# Editing a minibinder against a Sphingomonas PqqD family chaperone

The target is an HPr-rel-A system PqqD family peptide chaperone from Sphingomonas, or possibly one domain of it.

Target sequence: MAPLPHFRAEPYAVHPVIATADDMTLLFHRASGETHLLAAPMPDMLELLGEAPDTAAGLTARLCDRLGIAVDEEAGTVVSHRLAELEAAGLVWRD

Starting minibinder: SAEALRRSLLVTFKPDSGGEIRVKASSPDYPDDVERELDAEIFTEDGRLYRVFIEIIVKDGKVEVTVRPRKA

Predicted structure:
């Protein structure tokens, strides 16, 4: 039996946040030496995964709850795309 | 609605050994036309700070990022 992948991030507080402006966050990723500018909701996704790893569906539910929007299939698809972008940047990984 | 989730803006800045900052941007789904400005400090692996002004322009789903020096 192959379980669904769980996505994980470091605790959010380990990342120096250099600046915030409206819906954008600039944070330093110490391990890579890279600095990332992230539009909402990516910082929320990192916060939630840093609190507890989750499947894409679990994260979608948690994120939609935080943002006060309804969960639907489109939300799940979009969150999966954002996870792939964060994973490519090295901010998220799967177990 | 899922539209609030569609903001796919991730810009990565990596200073090189020659004092330039390489920029990689991804914004395939950003729904708005926007202009944003940030005064920022970008770190190198060796702890050096680059003081920069960052301008982000998203137009017609395309992102352009300009980084220029800022006096300390």
């Amino acid at each position: 039996m192959a379980p669904l992948p769980h996505f994980r991030a470091e605790p959010y507080a380990v990342h120096p946040v250099i600046a915030t402006a409206d819906d954008m966050t600039l944070l330093f990723h110490r391990a890579s030496g890279e600095t990332h500018l992230l539009a909402a909701p990516m910082p929320d996704m990192l916060e939630l995964l840093g609190e507890a790893p989750d499947t894409a569906a679990g994260l979608t539910a948690r994120l939609c709850d935080r943002l006060g929007i309804a969960v639907d299939e489109e939300a799940g698809t979009v969150v999966s795309h954002r996870l792939a972008e964060l994973e490519a940047a090295g901010l998220v990984w799967r177990d | 609605s899922a539209e609030a989730l569609r903001r796919s803006l991730l810009v990565t800045f990596k200073p090189d050994s020659g004092g330039e900052i390489r920029v990689k941007a991804s914004s395939p789904d950003y729904p708005d036309d926007v202009e944003r400005e940030l005064d920022a400090e970008i770190f190198t692996e060796d702890g050096r700070l680059y003081r920069v002004f960052i301008e982000i322009i998203v137009k017609d789903g395309k992102v352009e990022v300009t980084v220029r020096p800022r006096k300390a």

All structures and binding effects here are model predictions, and experiments might show something different.

## The first helix and contacts along the sheet

Trial 1 makes the edit A2H in the binder's first helix, where A2 rests against the target's E74. If the binder is given A2H, it is expected to bind the target no differently. The histidine touches the target's A75 and forms hydrogen bonds to D72 and the backbone of A70. Such bonds near a chain end may gain little over bonds to water. The starting design remains the parent sequence, the best so far and the base for each new edit.

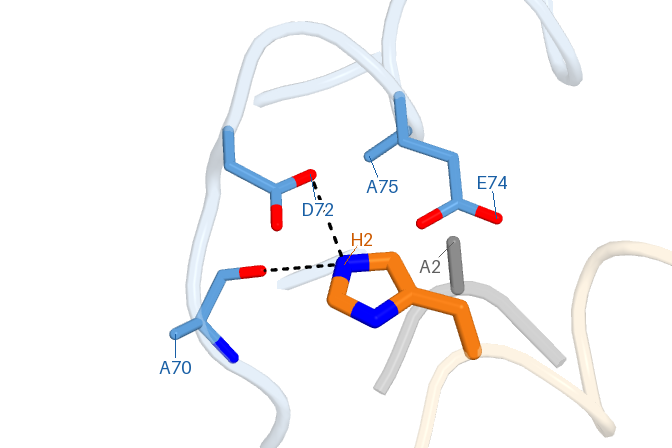
A2H beside target residues A70, D72, E74 and A75, with the old side chain gray, the new one orange and the target's residues blue. These views use one predicted model apiece and draw its polar contacts as dashes; the text goes by what most predictions agree on, which may be fewer bonds.

Trial 2 combines E45D, in a loop touching the target's G33, with I56H, on the fourth strand against the target's L37. The E45D/I56H variant is predicted to bind far worse, and no reliable complex emerges. A polar histidine may suit the leucine surface poorly, but the shorter acid could also contribute. Both edits are dropped.

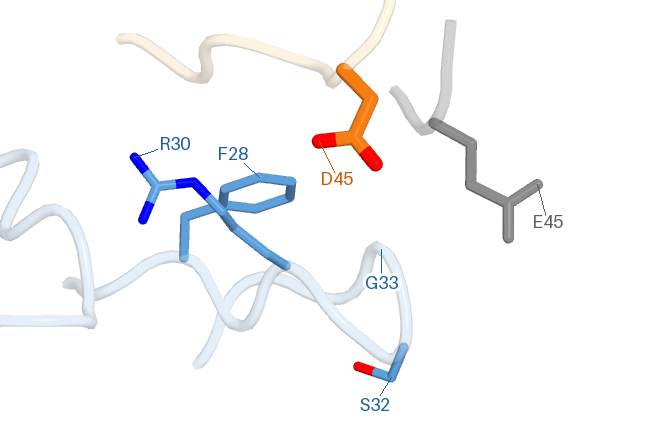
E45D, laid onto the parent's pose, with target residues F28, R30, S32 and G33.

Trial 3 tests A2G/L10E. The binder's A2 touches the target's E74, while L10, on the first strand, nestles among the target's L38, M42, E85, L86 and A89. With these edits, the binder ranks far below the parent sequence in predicted binding, and its placement becomes uncertain. Burying a negative charge in a mostly hydrophobic pocket beside E85 is the plausible cause, although glycine may also loosen the helix. Neither edit is kept.

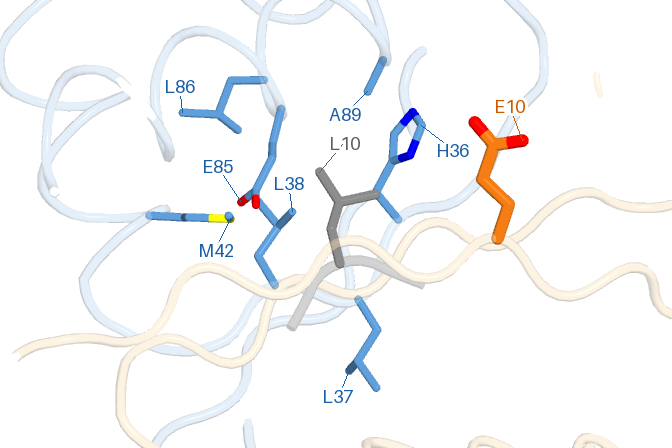
L10E, laid onto the parent's pose, among target residues H36, L37, L38, M42, E85, L86 and A89.

Trial 4 makes L38V on the binder's third strand, where the leucine lies against the target's L37. This variant is predicted to bind less strongly than the parent sequence. Valine only grazes the target's A19, and the binder's R36 loses its contact with the target's M24. The shorter side chain seems unable to reach L37, so leucine stays.

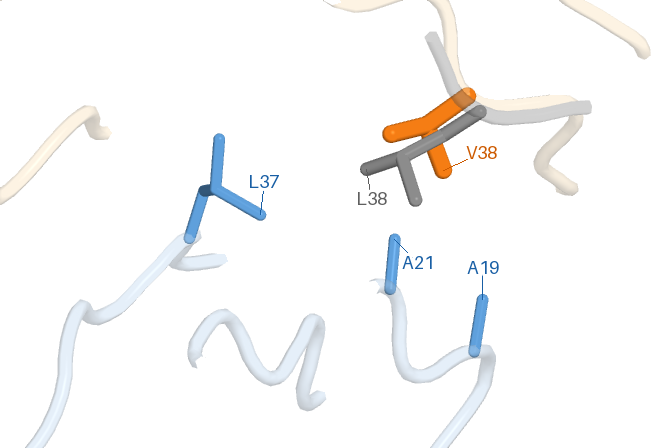
L38V with target residues A19, A21 and L37.

## The paired strand and its neighbors

Trial 5 introduces L9K on the first strand, where L9 forms a backbone hydrogen bond with the target's A39. Given L9K, the binder is expected to bind far worse, and it has no dependable docked position. Lysine could make the same backbone bond, so that contact does not explain the result. A hydrophobic side chain may be needed to hold the strand in place. The edit is discarded.

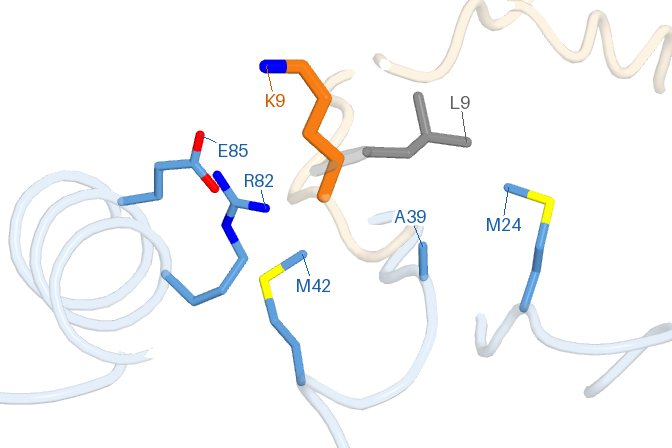
L9K with target residues M24, A39, M42, R82 and E85.

Trial 6 makes E41S on the third strand, where the glutamate just brushes the target's I18. The E41S variant is predicted to bind about equally. Serine makes only glancing contact with the target's I18 and L26, which suggests that neither side chain contributes much. The parent sequence is unchanged.

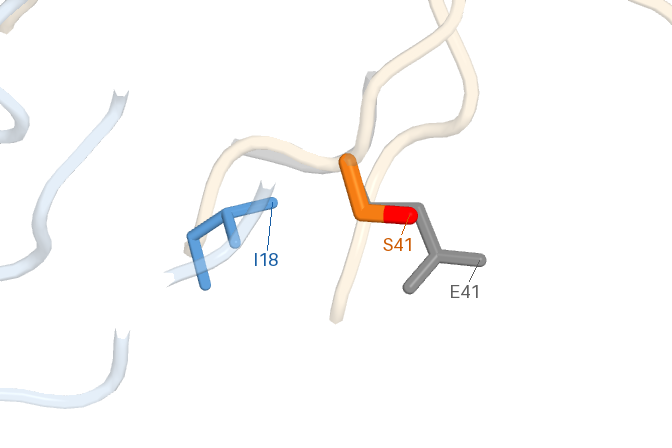
E41S near target residue I18.

Trial 7 pairs Y30D with L38H. The binder's Y30, in a loop, forms a hydrogen bond to the target's D23, and its L38 contacts the target's L37. With Y30D/L38H, the binder ranks far below the parent sequence in computed binding, and its binding mode is unresolved. Aspartate may repel D23, while histidine puts a polar ring where a hydrophobic contact was. Either could be responsible, and both are dropped.

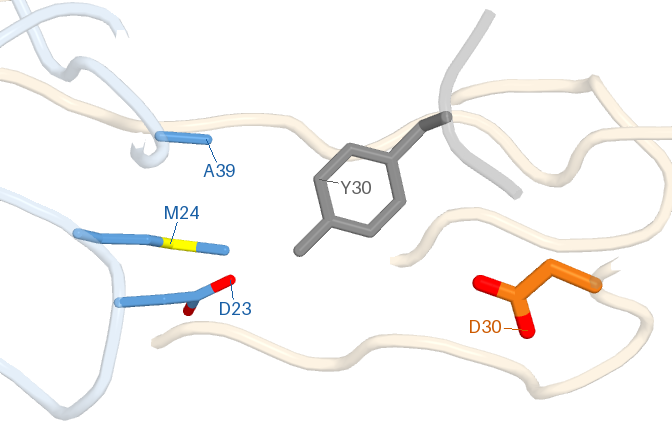
Y30D, laid onto the parent's pose, with target residues D23, M24 and A39.

Trial 8 makes D29P in the same loop, where the aspartate forms a salt bridge with the target's R82. Predicted binding is far weaker than for the parent sequence, with no trustworthy arrangement of the chains. Proline removes the charge and also restricts the backbone, so a distorted loop is as plausible a cause as the missing bridge. D29 is retained.

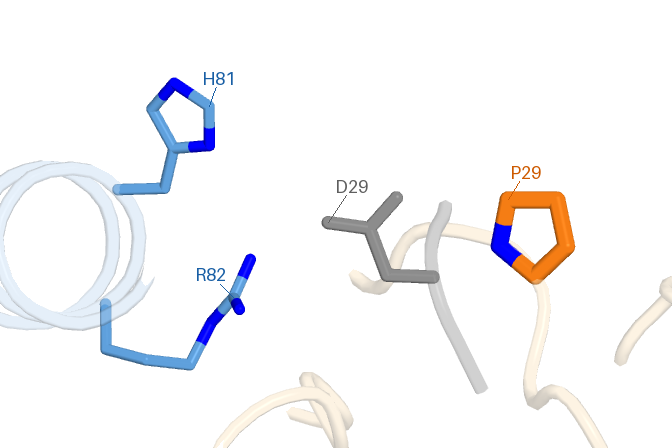
D29P, laid onto the parent's pose, with target residues H81 and R82.

Trial 9 tests F13Y on the first strand. The binder's F13 lies against the target's L26 and T35 and makes a backbone hydrogen bond with T35. If the binder is given F13Y, it is expected to bind worse. Tyrosine keeps both interactions with T35 but loses L26, and a new contact between the binder's I56 and the target's M24 does not make up the difference. The added hydroxyl probably fits poorly beside the hydrophobic L26, so phenylalanine stays.

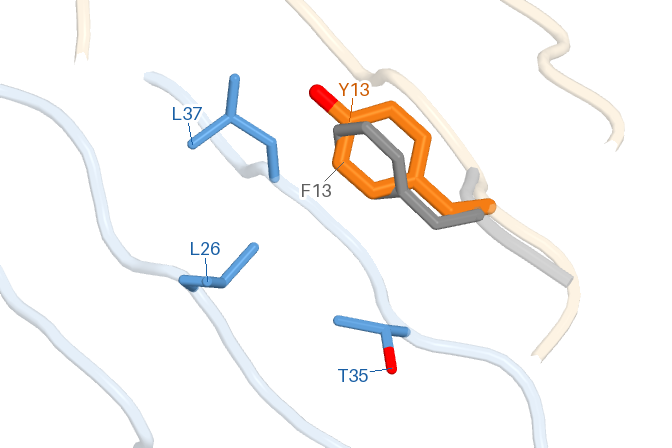
F13Y with target residues L26, T35 and L37.

Trial 10 combines L9A, at the backbone link to the target's A39, with E45Q, next to the target's G33. The L9A/E45Q variant is predicted to bind far worse and cannot be placed on the target with any certainty. Together with L9K, this suggests that binder position 9 needs hydrophobic bulk, although E45Q is not tested alone. Neither edit carries forward.

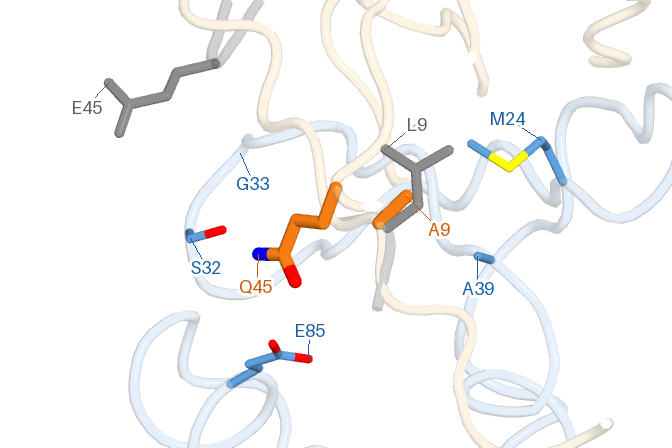
L9A/E45Q with target residues M24, S32, G33, A39 and E85.

## The target's acidic sites and the M24 patch

Trial 11 makes R6K in the first helix, where the arginine leans on the target's E74 and forms a salt bridge with it. With R6K, the binder ranks alongside the parent sequence in modelled binding. Lysine keeps the bridge without the close packing, so either positive side chain appears to serve. The parent sequence keeps R6.

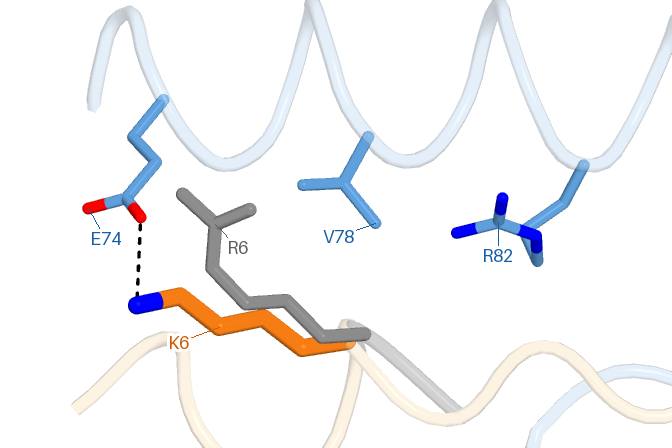
R6K with target residues E74, V78 and R82.

Trial 12 tests R36K/I56F. The binder's R36, on the third strand, forms salt bridges with the target's D22 and D23 and touches M24, while its I56 contacts the target's L37. The variant is expected to bind as strongly as the parent sequence. Lysine bridges only to D22, phenylalanine reaches both M24 and L37, and the binder's Y30 also meets M24. Added hydrophobic contact may offset the lost bridge, or both edits may matter little. Neither is adopted.

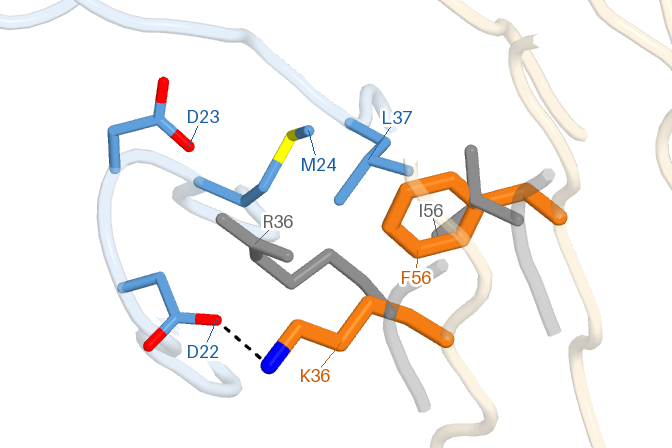
R36K/I56F with target residues D22, D23, M24 and L37.

Trial 13 makes I56L alone, again replacing the isoleucine that sits against the target's L37. Given this edit, the binder is expected to bind better. Leucine contacts the target's M24 instead, while the binder's R36 gives up its own contact with that methionine. Leucine branches farther from the backbone than isoleucine, which may fit this hydrophobic patch more comfortably. The I56L variant becomes the parent sequence.

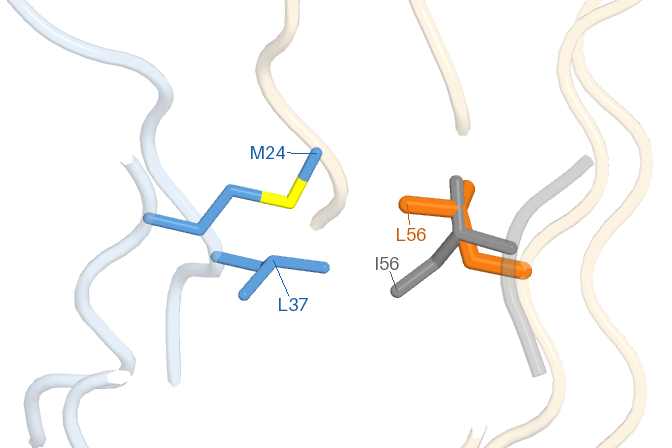
I56L with target residues M24 and L37.

## The third strand and the following loop

Trial 14 introduces E45K, at a loop glutamate that has no consistent target contact in the current parent sequence. The E45K variant is predicted to bind better. Lysine forms a hydrogen bond to the backbone of the target's A31 and lies against G33. A few contacts fade elsewhere, including the hydrogen bond from the binder's S8 to the target's R82. Lysine's long reach and positive amine likely suit a backbone carbonyl, to which a charged glutamate or aspartate cannot donate a hydrogen bond. E45K joins I56L in the parent sequence.

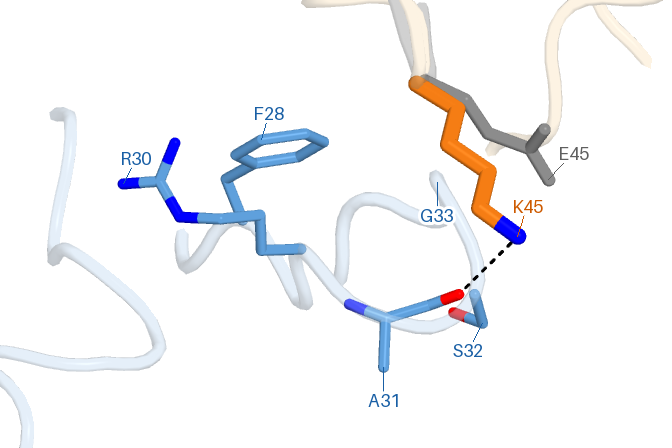
E45K with target residues F28, R30, A31, S32 and G33.

Trial 15 tests V34L/I42L, both on the third strand. The binder's V34 has no stable target contact, and I42 only skims the target's T35. With V34L/I42L, the binder ranks above the parent sequence in predicted binding. Its L34 now reaches the target's M24, and its L42 settles against T35 as its F13 loses side-chain contact there. The binder's L10, L38 and K45 also gain contact with the target's E85, L37 and A31, respectively. The leucines probably fill gaps at the interface, though their separate shares are unknown. Both are carried forward.

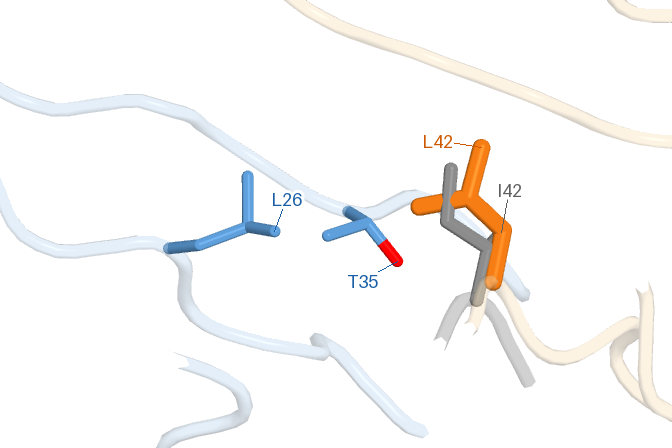
I42L with target residues L26 and T35.

## The ends of the strands

Trial 16 combines S8V/T44N. The binder's S8, at the start of the first strand, sits against the target's R82 and forms hydrogen bonds to R82 and E85. Its T44, ending the third strand, lightly touches the target's F28. This variant is predicted to bind far less strongly than the parent sequence. Valine contacts the target's M42 and R82 but has no hydroxyl for those bonds, and asparagine only grazes F28 and G33. Despite some new contacts elsewhere, the binder's R7, L10 and F13 lose their links to the target's D23, A89 and L26, respectively. Losing the serine's polar anchor may shift the first strand, but a role for T44N cannot be excluded. Both edits are dropped.

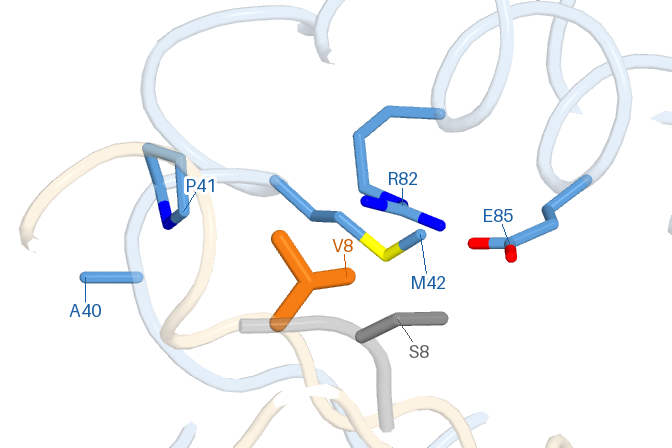
S8V with target residues A40, P41, M42, R82 and E85.

## The whole interface

The best design is the one from trial 15, carrying V34L/I42L/E45K/I56L. It is predicted to bind far better than the starting design, and its interface is modelled with confidence.

Final sequence: SAEALRRSLLVTFKPDSGGEIRVKASSPDYPDDLERELDAELFTKDGRLYRVFIELIVKDGKVEVTVRPRKA

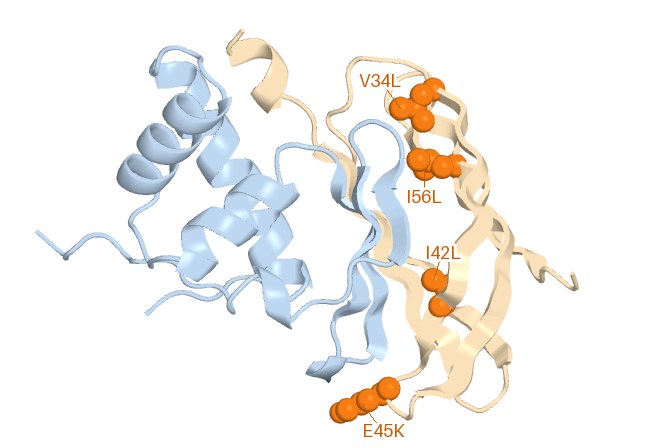
The final complex, with the target pale blue, the binder pale orange and the side chains that differ from the start as orange spheres.

The predictions favor a binder whose first strand pairs with the target's, joining the backbones of binder L9, V11 and F13 to target A39, L37 and T35. Along that strand, they favor leucine at position 9, phenylalanine at 13 against the target's L26, and probably a hydrophobic residue at 10 and a small hydrogen-bonding one at 8.

Around the strand, the modelled interface rests on hydrophobic contacts. The binder's L5 sits among the target's P41, L63, I69, A75 and V78, and its F43 meets I18 and F28, though neither position is varied here. Leucines are favored at binder positions 34 and 56 by the target's M24, at 38 by L37 and at 42 by T35. At the edges, the predictions favor positive side chains at binder positions 6 and 36, facing the target's E74 and D22, and lysine at 45, reaching the backbone of A31.

They disfavor lysine at binder position 9, tyrosine at 13, proline at 29 and valine at 38. With less certainty, because those edits come in pairs, they also argue against polar or charged residues at 10, 38 and 56, a small residue at 9, an acid facing the target's D23 and loss of the serine at 8.